The target is the molybdopterin synthase sulfur carrier subunit.

Target sequence: MDDLGSDIKAVKIKLLFFGSLAESMGEREIEVVLSKGTTISQLLDRFQLSDIVNNGVKVAINGEIIQNHGEIIADSSEVAFLPPFSGG

Starting antibody Fv (VH and VL, each numbered sequentially): VH: EVQLVQSGAEVKKPGSSVKVSCKASGGTLSNYAISWVRQAPGQGLEWMGVIDFTFIVANYAQKFQGRVTITADESTSTAYMELSSLRSEDTAVYYCARYAVARSVPNREKYWGQGTLVTVSS VL: NFMLTQPHSVSESPGKTVTISCTRSSGSISVNPVQWYQQRPGSAPTTVIYDNSKRASGVPDRFSGSIDSSSNSASLTISGLKTEDEADYYCQSDLLLRGRLVFGGGTKLTVL

Computed backbone of the complex, before any changes:
Amino acid sequence: MDDLGSDIKAVKIKLLFFGSLAESMGEREIEVVLSKGTTISQLLDRFQLSDIVNNGVKVAINGEIIQNHGEIIADSSEVAFLPPFSGG
Amino acid sequence: EVQLVQSGAEVKKPGSSVKVSCKASGGTLSNYAISWVRQAPGQGLEWMGVIDFTFIVANYAQKFQGRVTITADESTSTAYMELSSLRSEDTAVYYCARYAVARSVPNREKYWGQGTLVTVSS
Amino acid sequence: NFMLTQPHSVSESPGKTVTISCTRSSGSISVNPVQWYQQRPGSAPTTVIYDNSKRASGVPDRFSGSIDSSSNSASLTISGLKTEDEADYYCQSDLLLRGRLVFGGGTKLTVL
Repeated sequence: MDDLGSDIKAVKIKLLFFGSLAESMGEREIEVVLSKGTTISQLLDRFQLSDIVNNGVKVAINGEIIQNHGEIIADSSEVAFLPPFSGG
Repeated sequence: EVQLVQSGAEVKKPGSSVKVSCKASGGTLSNYAISWVRQAPGQGLEWMGVIDFTFIVANYAQKFQGRVTITADESTSTAYMELSSLRSEDTAVYYCARYAVARSVPNREKYWGQGTLVTVSS
Repeated sequence: NFMLTQPHSVSESPGKTVTISCTRSSGSISVNPVQWYQQRPGSAPTTVIYDNSKRASGVPDRFSGSIDSSSNSASLTISGLKTEDEADYYCQSDLLLRGRLVFGGGTKLTVL
């Protein structure tokens, strides 16, 4: 019945927000559904996260920082947004 | 320029349901979001929920969870909002708004329908 | 979750400049894009500003929007006020992860 329930063309992932990002985004973690084949760049575009990543927030998938944002996000991935360490 | 045309005013009895339509004239629903927002007489704007074709799911405000259903028919470019178990405090003008969400889309201006008055009275 | 707080009303004379504030209660104003809507009595809202500072189609350049991280607020500024600007004005911020729209309480602008 659900448009997603029979469609193998979707993936479900978890987004994680650390530090002050959690407060600003309103979530520490949230599950989202994406079209299969969605890249990290497309995820950032859809949630308007590209500016904060360009300003130093790092993206990690399943615990590993990813530099290639053209990489496709696999089903059941955990995508973490990590603010830069304070150098102070 | 996209126009959103909503269905006409309705008068409903308490306990019944209403289904309001919102047709995108000169445009599509694909790659957009449609939010439903209501405004009780003399009150501010209150978000009810959204259907977002980029995420293929609908989300609802907690206040309306269980009473509201938002759907769409892409072939007719029409979104629908159904509110059940109507009460007198549901008397309001119901608006739809369509907009792009993705950062790469330069015009993310929200376009509003003309509104649909729903009056709930005995 | 956060709230957006606007003054209940503002007034100013034709030809003058008014600024309507919109203060966010928690989290940073800069993370969620801010829109401004104009609503004349009996009419649907129309967008005047989106994405913090971009004017919607057909909106004159005397309308401008900005955000200020130090006060955690957004502002709508209307210069060269005209009597036709008399309306209710709402700020709104997108809570993008859930697709939720957060509205301010609205500000009634009177042009005397």

All structures, and all judgments of whether a replacement strengthens, weakens or preserves binding, are computed rather than measured.

In trial 1, VL Leu95Phe/Arg98Asp is predicted to be strongly unfavorable. In the starting design, which remains the parent, VL Arg98 forms a salt bridge with target Glu27 and rests against target Ile30, while VL Leu95 grazes target Met25. The variant cannot be placed reliably on the target. Aspartate may repel the glutamate that arginine attracts, although the two replacements are not separated here.

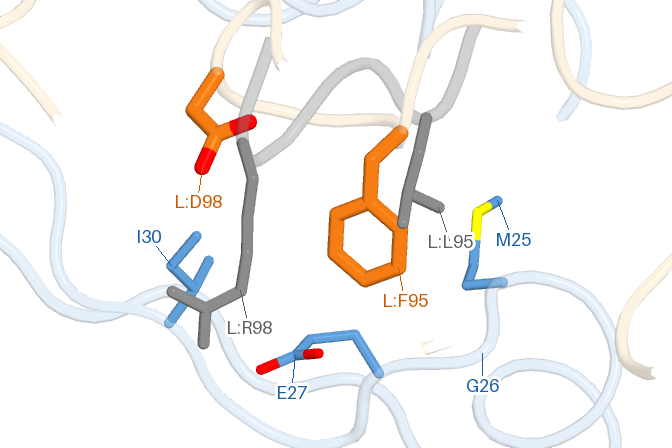
VL Leu95Phe/Arg98Asp near target Met25, Gly26, Glu27 and Ile30, with old side chains in gray, new ones in orange and target residues in blue. In every panel, a dashed line is a polar contact in that particular model; the discussion ignores those that don't recur across predictions.

Trial 2 introduces VL Gly99Asn, which by the model's reckoning gives a stronger binder than the parent. The glycine in CDR-L3 has no consistent contact, whereas asparagine just reaches target Arg46. Elsewhere, VL Val31 gains contact with target Met25, and VL Leu97 loses contact with target Ile30. A polar amide plausibly suits the neighboring arginine, though so light a contact is an incomplete explanation. The variant becomes the parent.

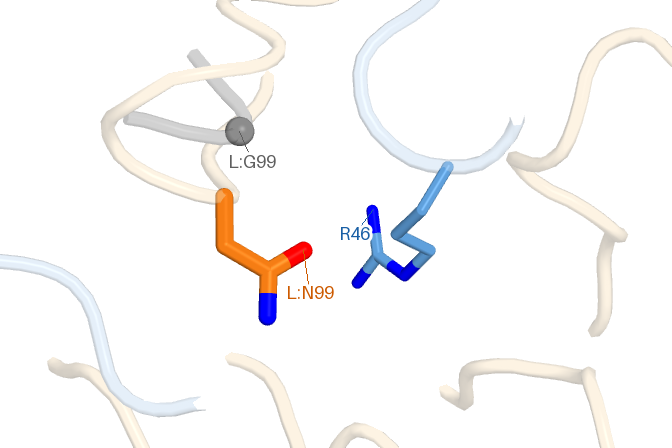
VL Gly99Asn beside target Arg46.

In trial 3, the predicted effect of VH Thr54Glu on binding is negative. The threonine hydrogen-bonds to target Ser35 and Arg46; glutamate also bonds to the serine and forms a salt bridge with the arginine. However, the backbone hydrogen bond between VH Val101 and target Gln48 disappears, suggesting that the new charge pair comes with a shift in fit. The parent is kept.

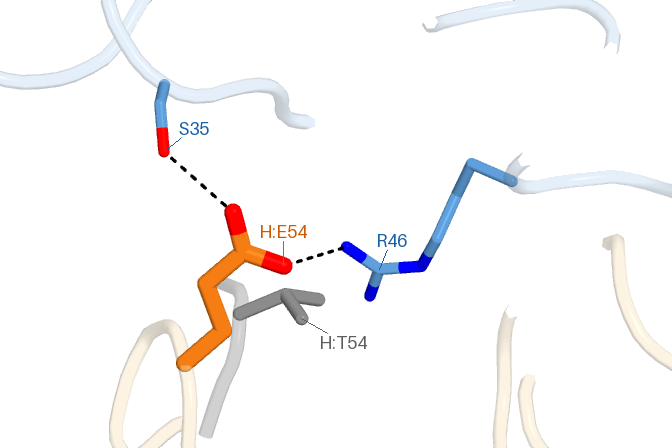
VH Thr54Glu with target Ser35 and Arg46.

Trial 4, VH Thr54Arg/Ser104Leu, is computed to be highly unfavorable and is discarded. In the parent, VH Ser104 holds target Asp45 through backbone and side-chain hydrogen bonds, and VH Thr54 bonds to target Ser35 and Arg46. No dependable complex emerges for the variant. Leucine removes a hydroxyl beside an acid, and arginine brings like charges together, so either could be responsible.

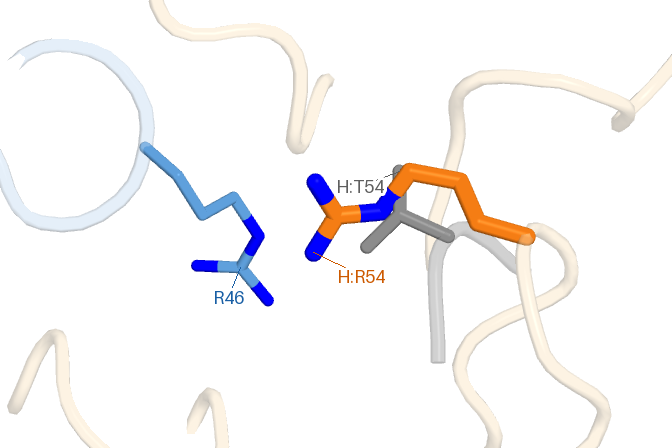
VH Thr54Arg near target Arg46, with the variant superimposed on the parent's pose.

The model rates the VH Val101Ile/Ser104Asn variant of trial 5 a much weaker binder than the parent, which is retained. VH Ile101 still lies against target Arg46 but lacks valine's backbone hydrogen bond to target Gln48. VH Asn104 keeps the backbone bond to target Asp45, but simple packing replaces serine's other hydrogen bond, and VH Ala102 loses contact with the same aspartate. One or both larger side chains probably disturb the seating of CDR-H3.

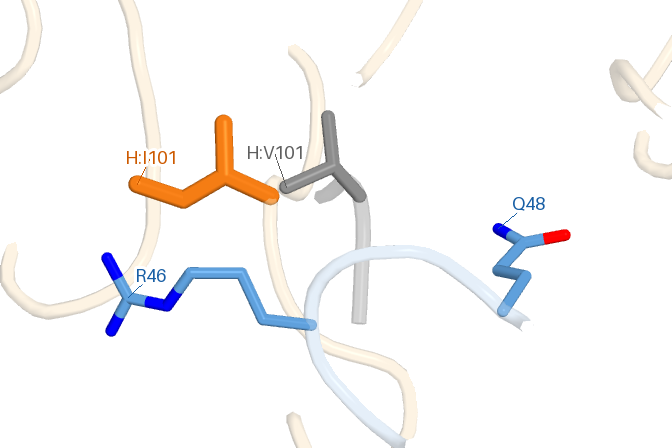
VH Val101Ile with target Arg46 and Gln48.

In trial 6, the modelled effect of VH Ala102Gly/VL Leu97Phe is strongly negative. VL Leu97 sits against target Phe17, Met25, Glu27 and Phe47; phenylalanine gives up the glutamate and adds target Leu15, Ile30 and Leu49. Meanwhile, VH Gly102 only brushes target Asp45 and Arg46, where alanine packs against the aspartate, and the bond from VH Val101 to target Gln48 is lost. Wider hydrophobic contact thus does not ensure a gain, though neither replacement can be blamed alone. Both are dropped.

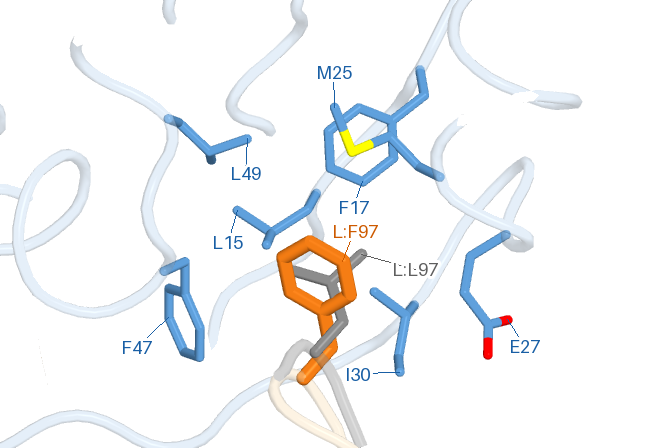
VL Leu97Phe among target Leu15, Phe17, Met25, Glu27, Ile30, Phe47 and Leu49.

For trial 7, VL Val31Met/Arg98Val, the prediction is very unfavorable, and the parent stands. VL Val31 in CDR-L1 normally contacts target Ser24 and Met25, but the variant has no well-defined binding position. Valine at VL 98 cannot form the salt bridge to target Glu27, and the longer methionine may also fit poorly.

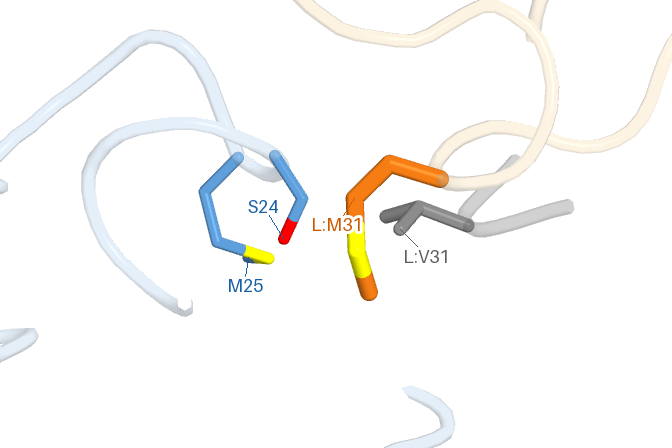
VL Val31Met with target Ser24 and Met25.

By the model's estimate, the VH Ile56Val variant of trial 8 binds about as well as the parent. Isoleucine has no persistent contact in this parent, and valine merely skims target Ser35, so the missing methyl group probably matters little. The replacement is not carried forward.

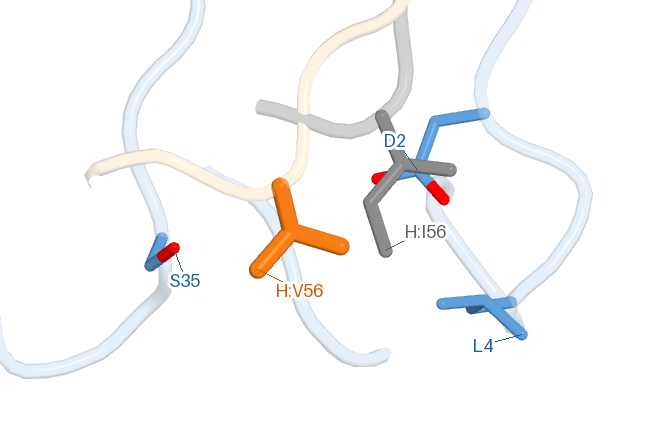
VH Ile56Val with target Asp2, Leu4 and Ser35.

In trial 9, the computed effect of VL Arg98Ser is sharply negative, and arginine is kept. With this replacement alone, the complex can no longer be modelled with confidence. Serine has neither the charge to pair with target Glu27 nor the long aliphatic stem to lie along target Ile30. Loss of this arginine could therefore be enough to explain trials 1 and 7.

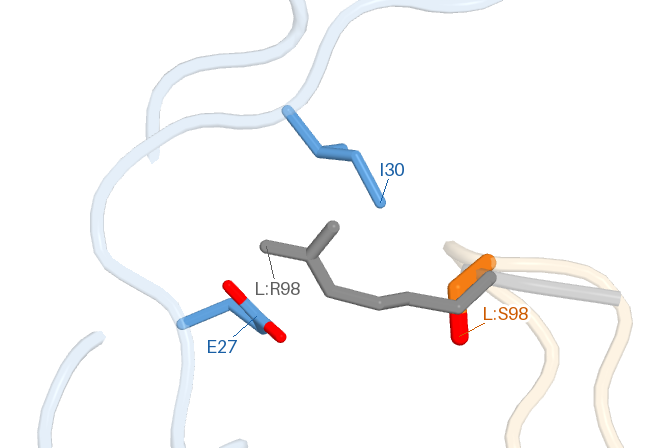
VL Arg98Ser with target Glu27 and Ile30.

Trial 10, VL Leu97Asn, is predicted to be severely unfavorable and is rejected. Leucine occupies a largely nonpolar patch that includes target Phe17, Met25 and Phe47, whereas the variant's placement is uncertain. Asparagine is similar in size, which suggests that the cost lies in burying a polar amide on a hydrophobic surface.

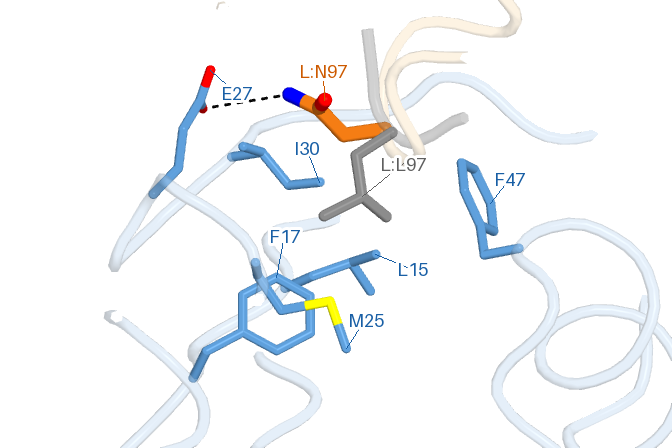
VL Leu97Asn among target Leu15, Phe17, Met25, Glu27, Ile30 and Phe47.

The model judges the VH Arg103Thr variant of trial 11 a weaker binder than the parent. Threonine preserves the backbone hydrogen bonds with target Asp45 and the contact with target Gln48, and adds a hydrogen bond and packing to the aspartate. It lacks arginine's salt bridge to target Asp51, a loss that appears to outweigh those additions in this background. The parent is unchanged.

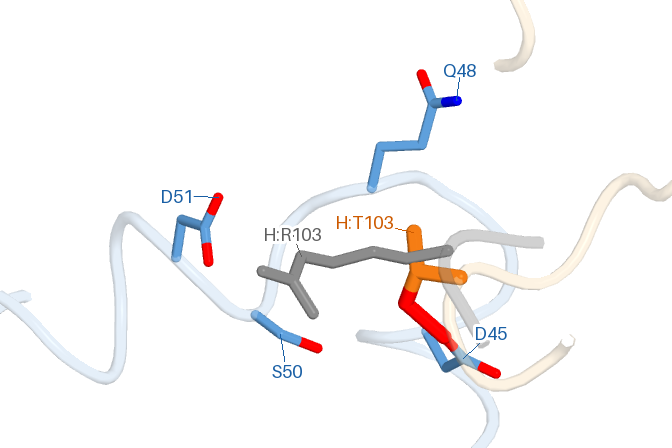
VH Arg103Thr with target Asp45, Gln48, Ser50 and Asp51.

In trial 12, the expected effect of VL Leu96Asp on binding is strongly negative. Leucine lies against target Phe47 and Gln48, and no trustworthy arrangement is found for the variant. Stripping water from a carboxylate beside an aromatic ring is probably costly, and nearby target Glu27 may add repulsion. Leucine stays.

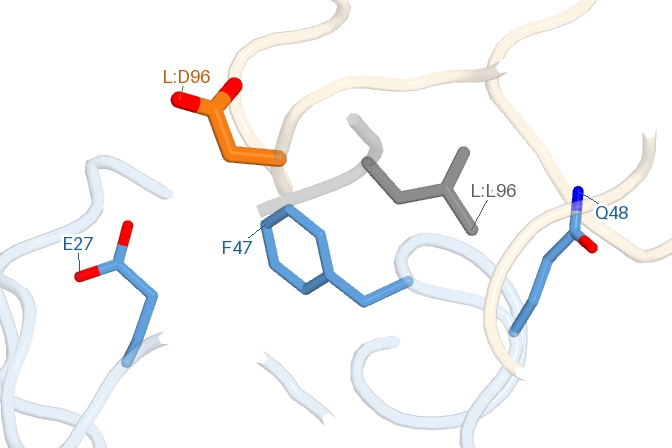
VL Leu96Asp, superimposed on the parent's pose, with target Glu27, Phe47 and Gln48.

Trial 13, VH Ser104Ile, is computed to be highly unfavorable and is not adopted. The variant does not settle into a reliable complex. Isoleucine is bulky and cannot reproduce serine's side-chain hydrogen bond to target Asp45. Together with the leucine and asparagine variants, this suggests that the position needs a side chain that is both small and polar.

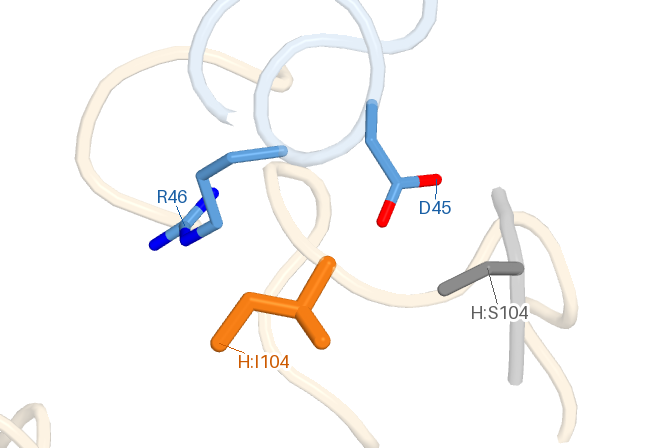
VH Ser104Ile, superimposed on the parent's pose, with target Asp45 and Arg46.

By the model's reckoning, the VH Ala102Lys variant of trial 14 is a stronger binder than the parent, and it takes the parent's place. Both alanine and lysine pack against target Asp45. A positive charge near this acid may help, but no new salt bridge appears, so the contacts do not establish the reason.

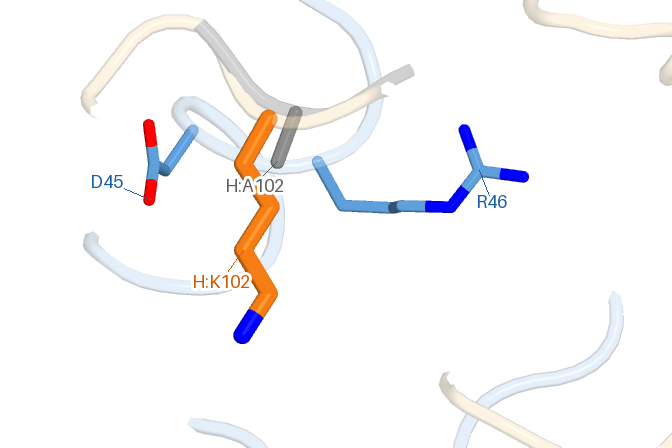
VH Ala102Lys with target Asp45 and Arg46.

In trial 15, the predicted effect of VH Val57Ala/VL Leu95Asn is positive, and both replacements pass into the new parent. Neither position makes sustained contact with the target before or after. The contacts therefore leave the gain unexplained, and it cannot be assigned to either replacement.

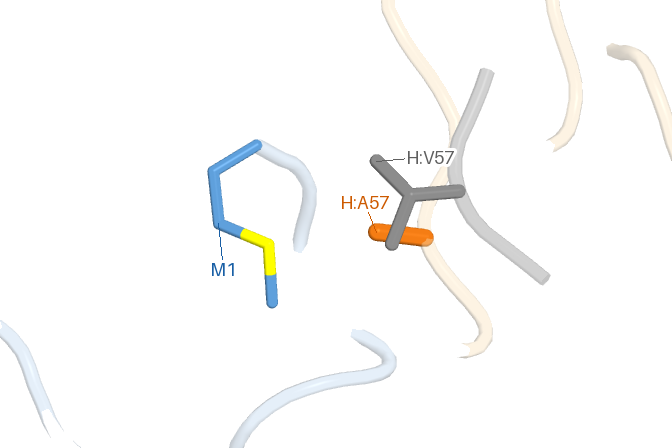
VH Val57Ala with target Met1.

Trial 16, VH Thr54Arg alone, is modelled as strongly unfavorable, and threonine is retained. In the current parent it only lightly contacts target Ser35 and Arg46. Arginine makes a backbone hydrogen bond to the serine but no contact with target Arg46. Charge repulsion may contribute, but because glutamate also fares poorly here, the broader inference is that long, charged side chains do not suit the site.

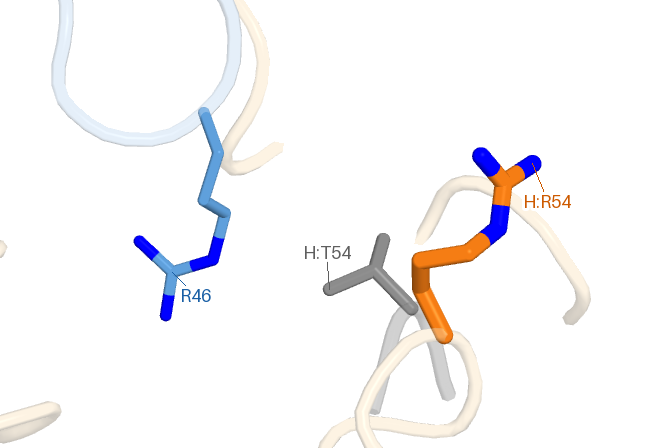
VH Thr54Arg beside target Arg46.

The model finds the VH Lys102Gly/Arg103Thr variant of trial 17 about as good a binder as the parent, which is kept. Glycine reduces lysine's packing on target Asp45 to a glancing contact. Threonine hydrogen-bonds to that aspartate, but loses the bond between the two backbones and the salt bridge to target Asp51. VH Val101 also loses its bond to target Gln48. New contacts, from VH Phe55 to target Val33 and from VL Pro33 to target Gln48, may compensate. Comparison with trial 11 suggests that the value of VH Arg103 depends on its surroundings.

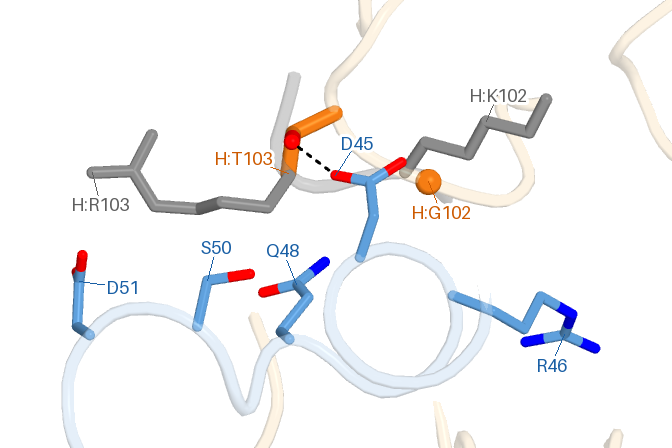
VH Lys102Gly/Arg103Thr with target Asp45, Arg46, Gln48, Ser50 and Asp51.

In trial 18, the computed effect of VL Ser30Gly is neutral. Neither residue engages the target steadily, consistent with a tolerant position in CDR-L1. The parent remains in place.

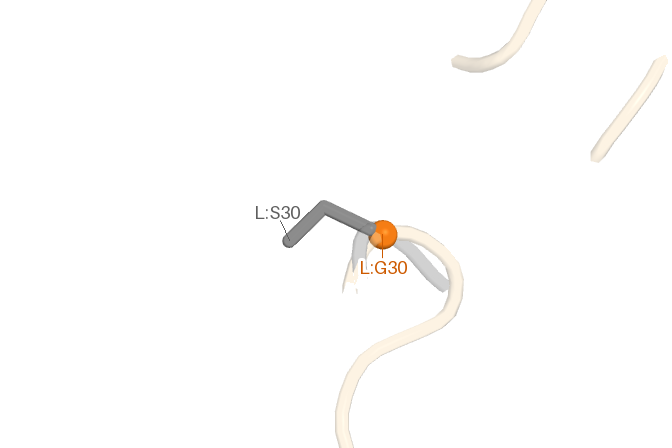
VL Ser30Gly, with no target residue close enough to be drawn.

The best design overall comes from trial 15 and carries VH Val57Ala/Ala102Lys and VL Leu95Asn/Gly99Asn. It is predicted to bind far better than the starting design, and its interface is modelled with confidence.

Final sequence: VH: EVQLVQSGAEVKKPGSSVKVSCKASGGTLSNYAISWVRQAPGQGLEWMGVIDFTFIAANYAQKFQGRVTITADESTSTAYMELSSLRSEDTAVYYCARYAVKRSVPNREKYWGQGTLVTVSS VL: NFMLTQPHSVSESPGKTVTISCTRSSGSISVNPVQWYQQRPGSAPTTVIYDNSKRASGVPDRFSGSIDSSSNSASLTISGLKTEDEADYYCQSDNLLRNRLVFGGGTKLTVL

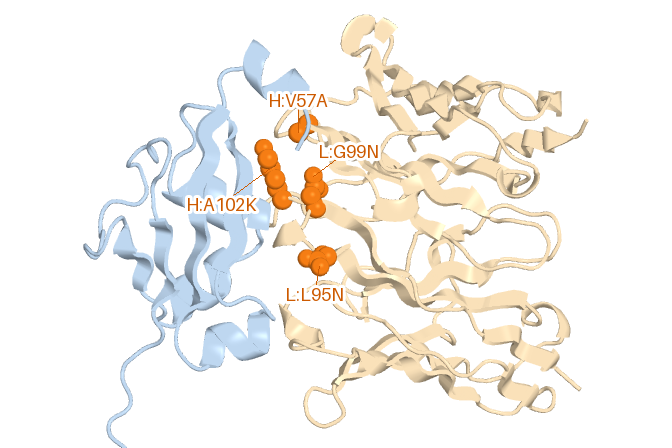
The final complex, with the target in pale blue, the binder in pale orange and side chains that differ from the start as orange spheres.

The predictions favor a binder whose CDR-L3 is both hydrophobic and positively charged: leucines at VL 96 and 97 cover the patch around target Phe17, Met25 and Phe47, and arginine at VL 98 pairs with target Glu27. VL Ser28 and Val31 extend this surface to target Ser24. In CDR-H3, the predictions favor valine at VH 101, lysine at VH 102, arginine at VH 103 and a small hydroxyl side chain at VH 104, together engaging target Asp45, Arg46, Gln48 and Asp51, although glycine and threonine are tolerated as a pair at VH 102 and 103. Target Arg46 is also met by a salt bridge from VH Asp52, packing from VH Phe55 and a hydrogen bond from VL Asn99.

The predictions argue against removing VL Arg98, placing polar or acidic residues at VL 96 or 97, enlarging VH Ser104, or putting a long, charged side chain at VH 54. Peripheral positions such as VH 56 and VL 30 appear to accept small changes.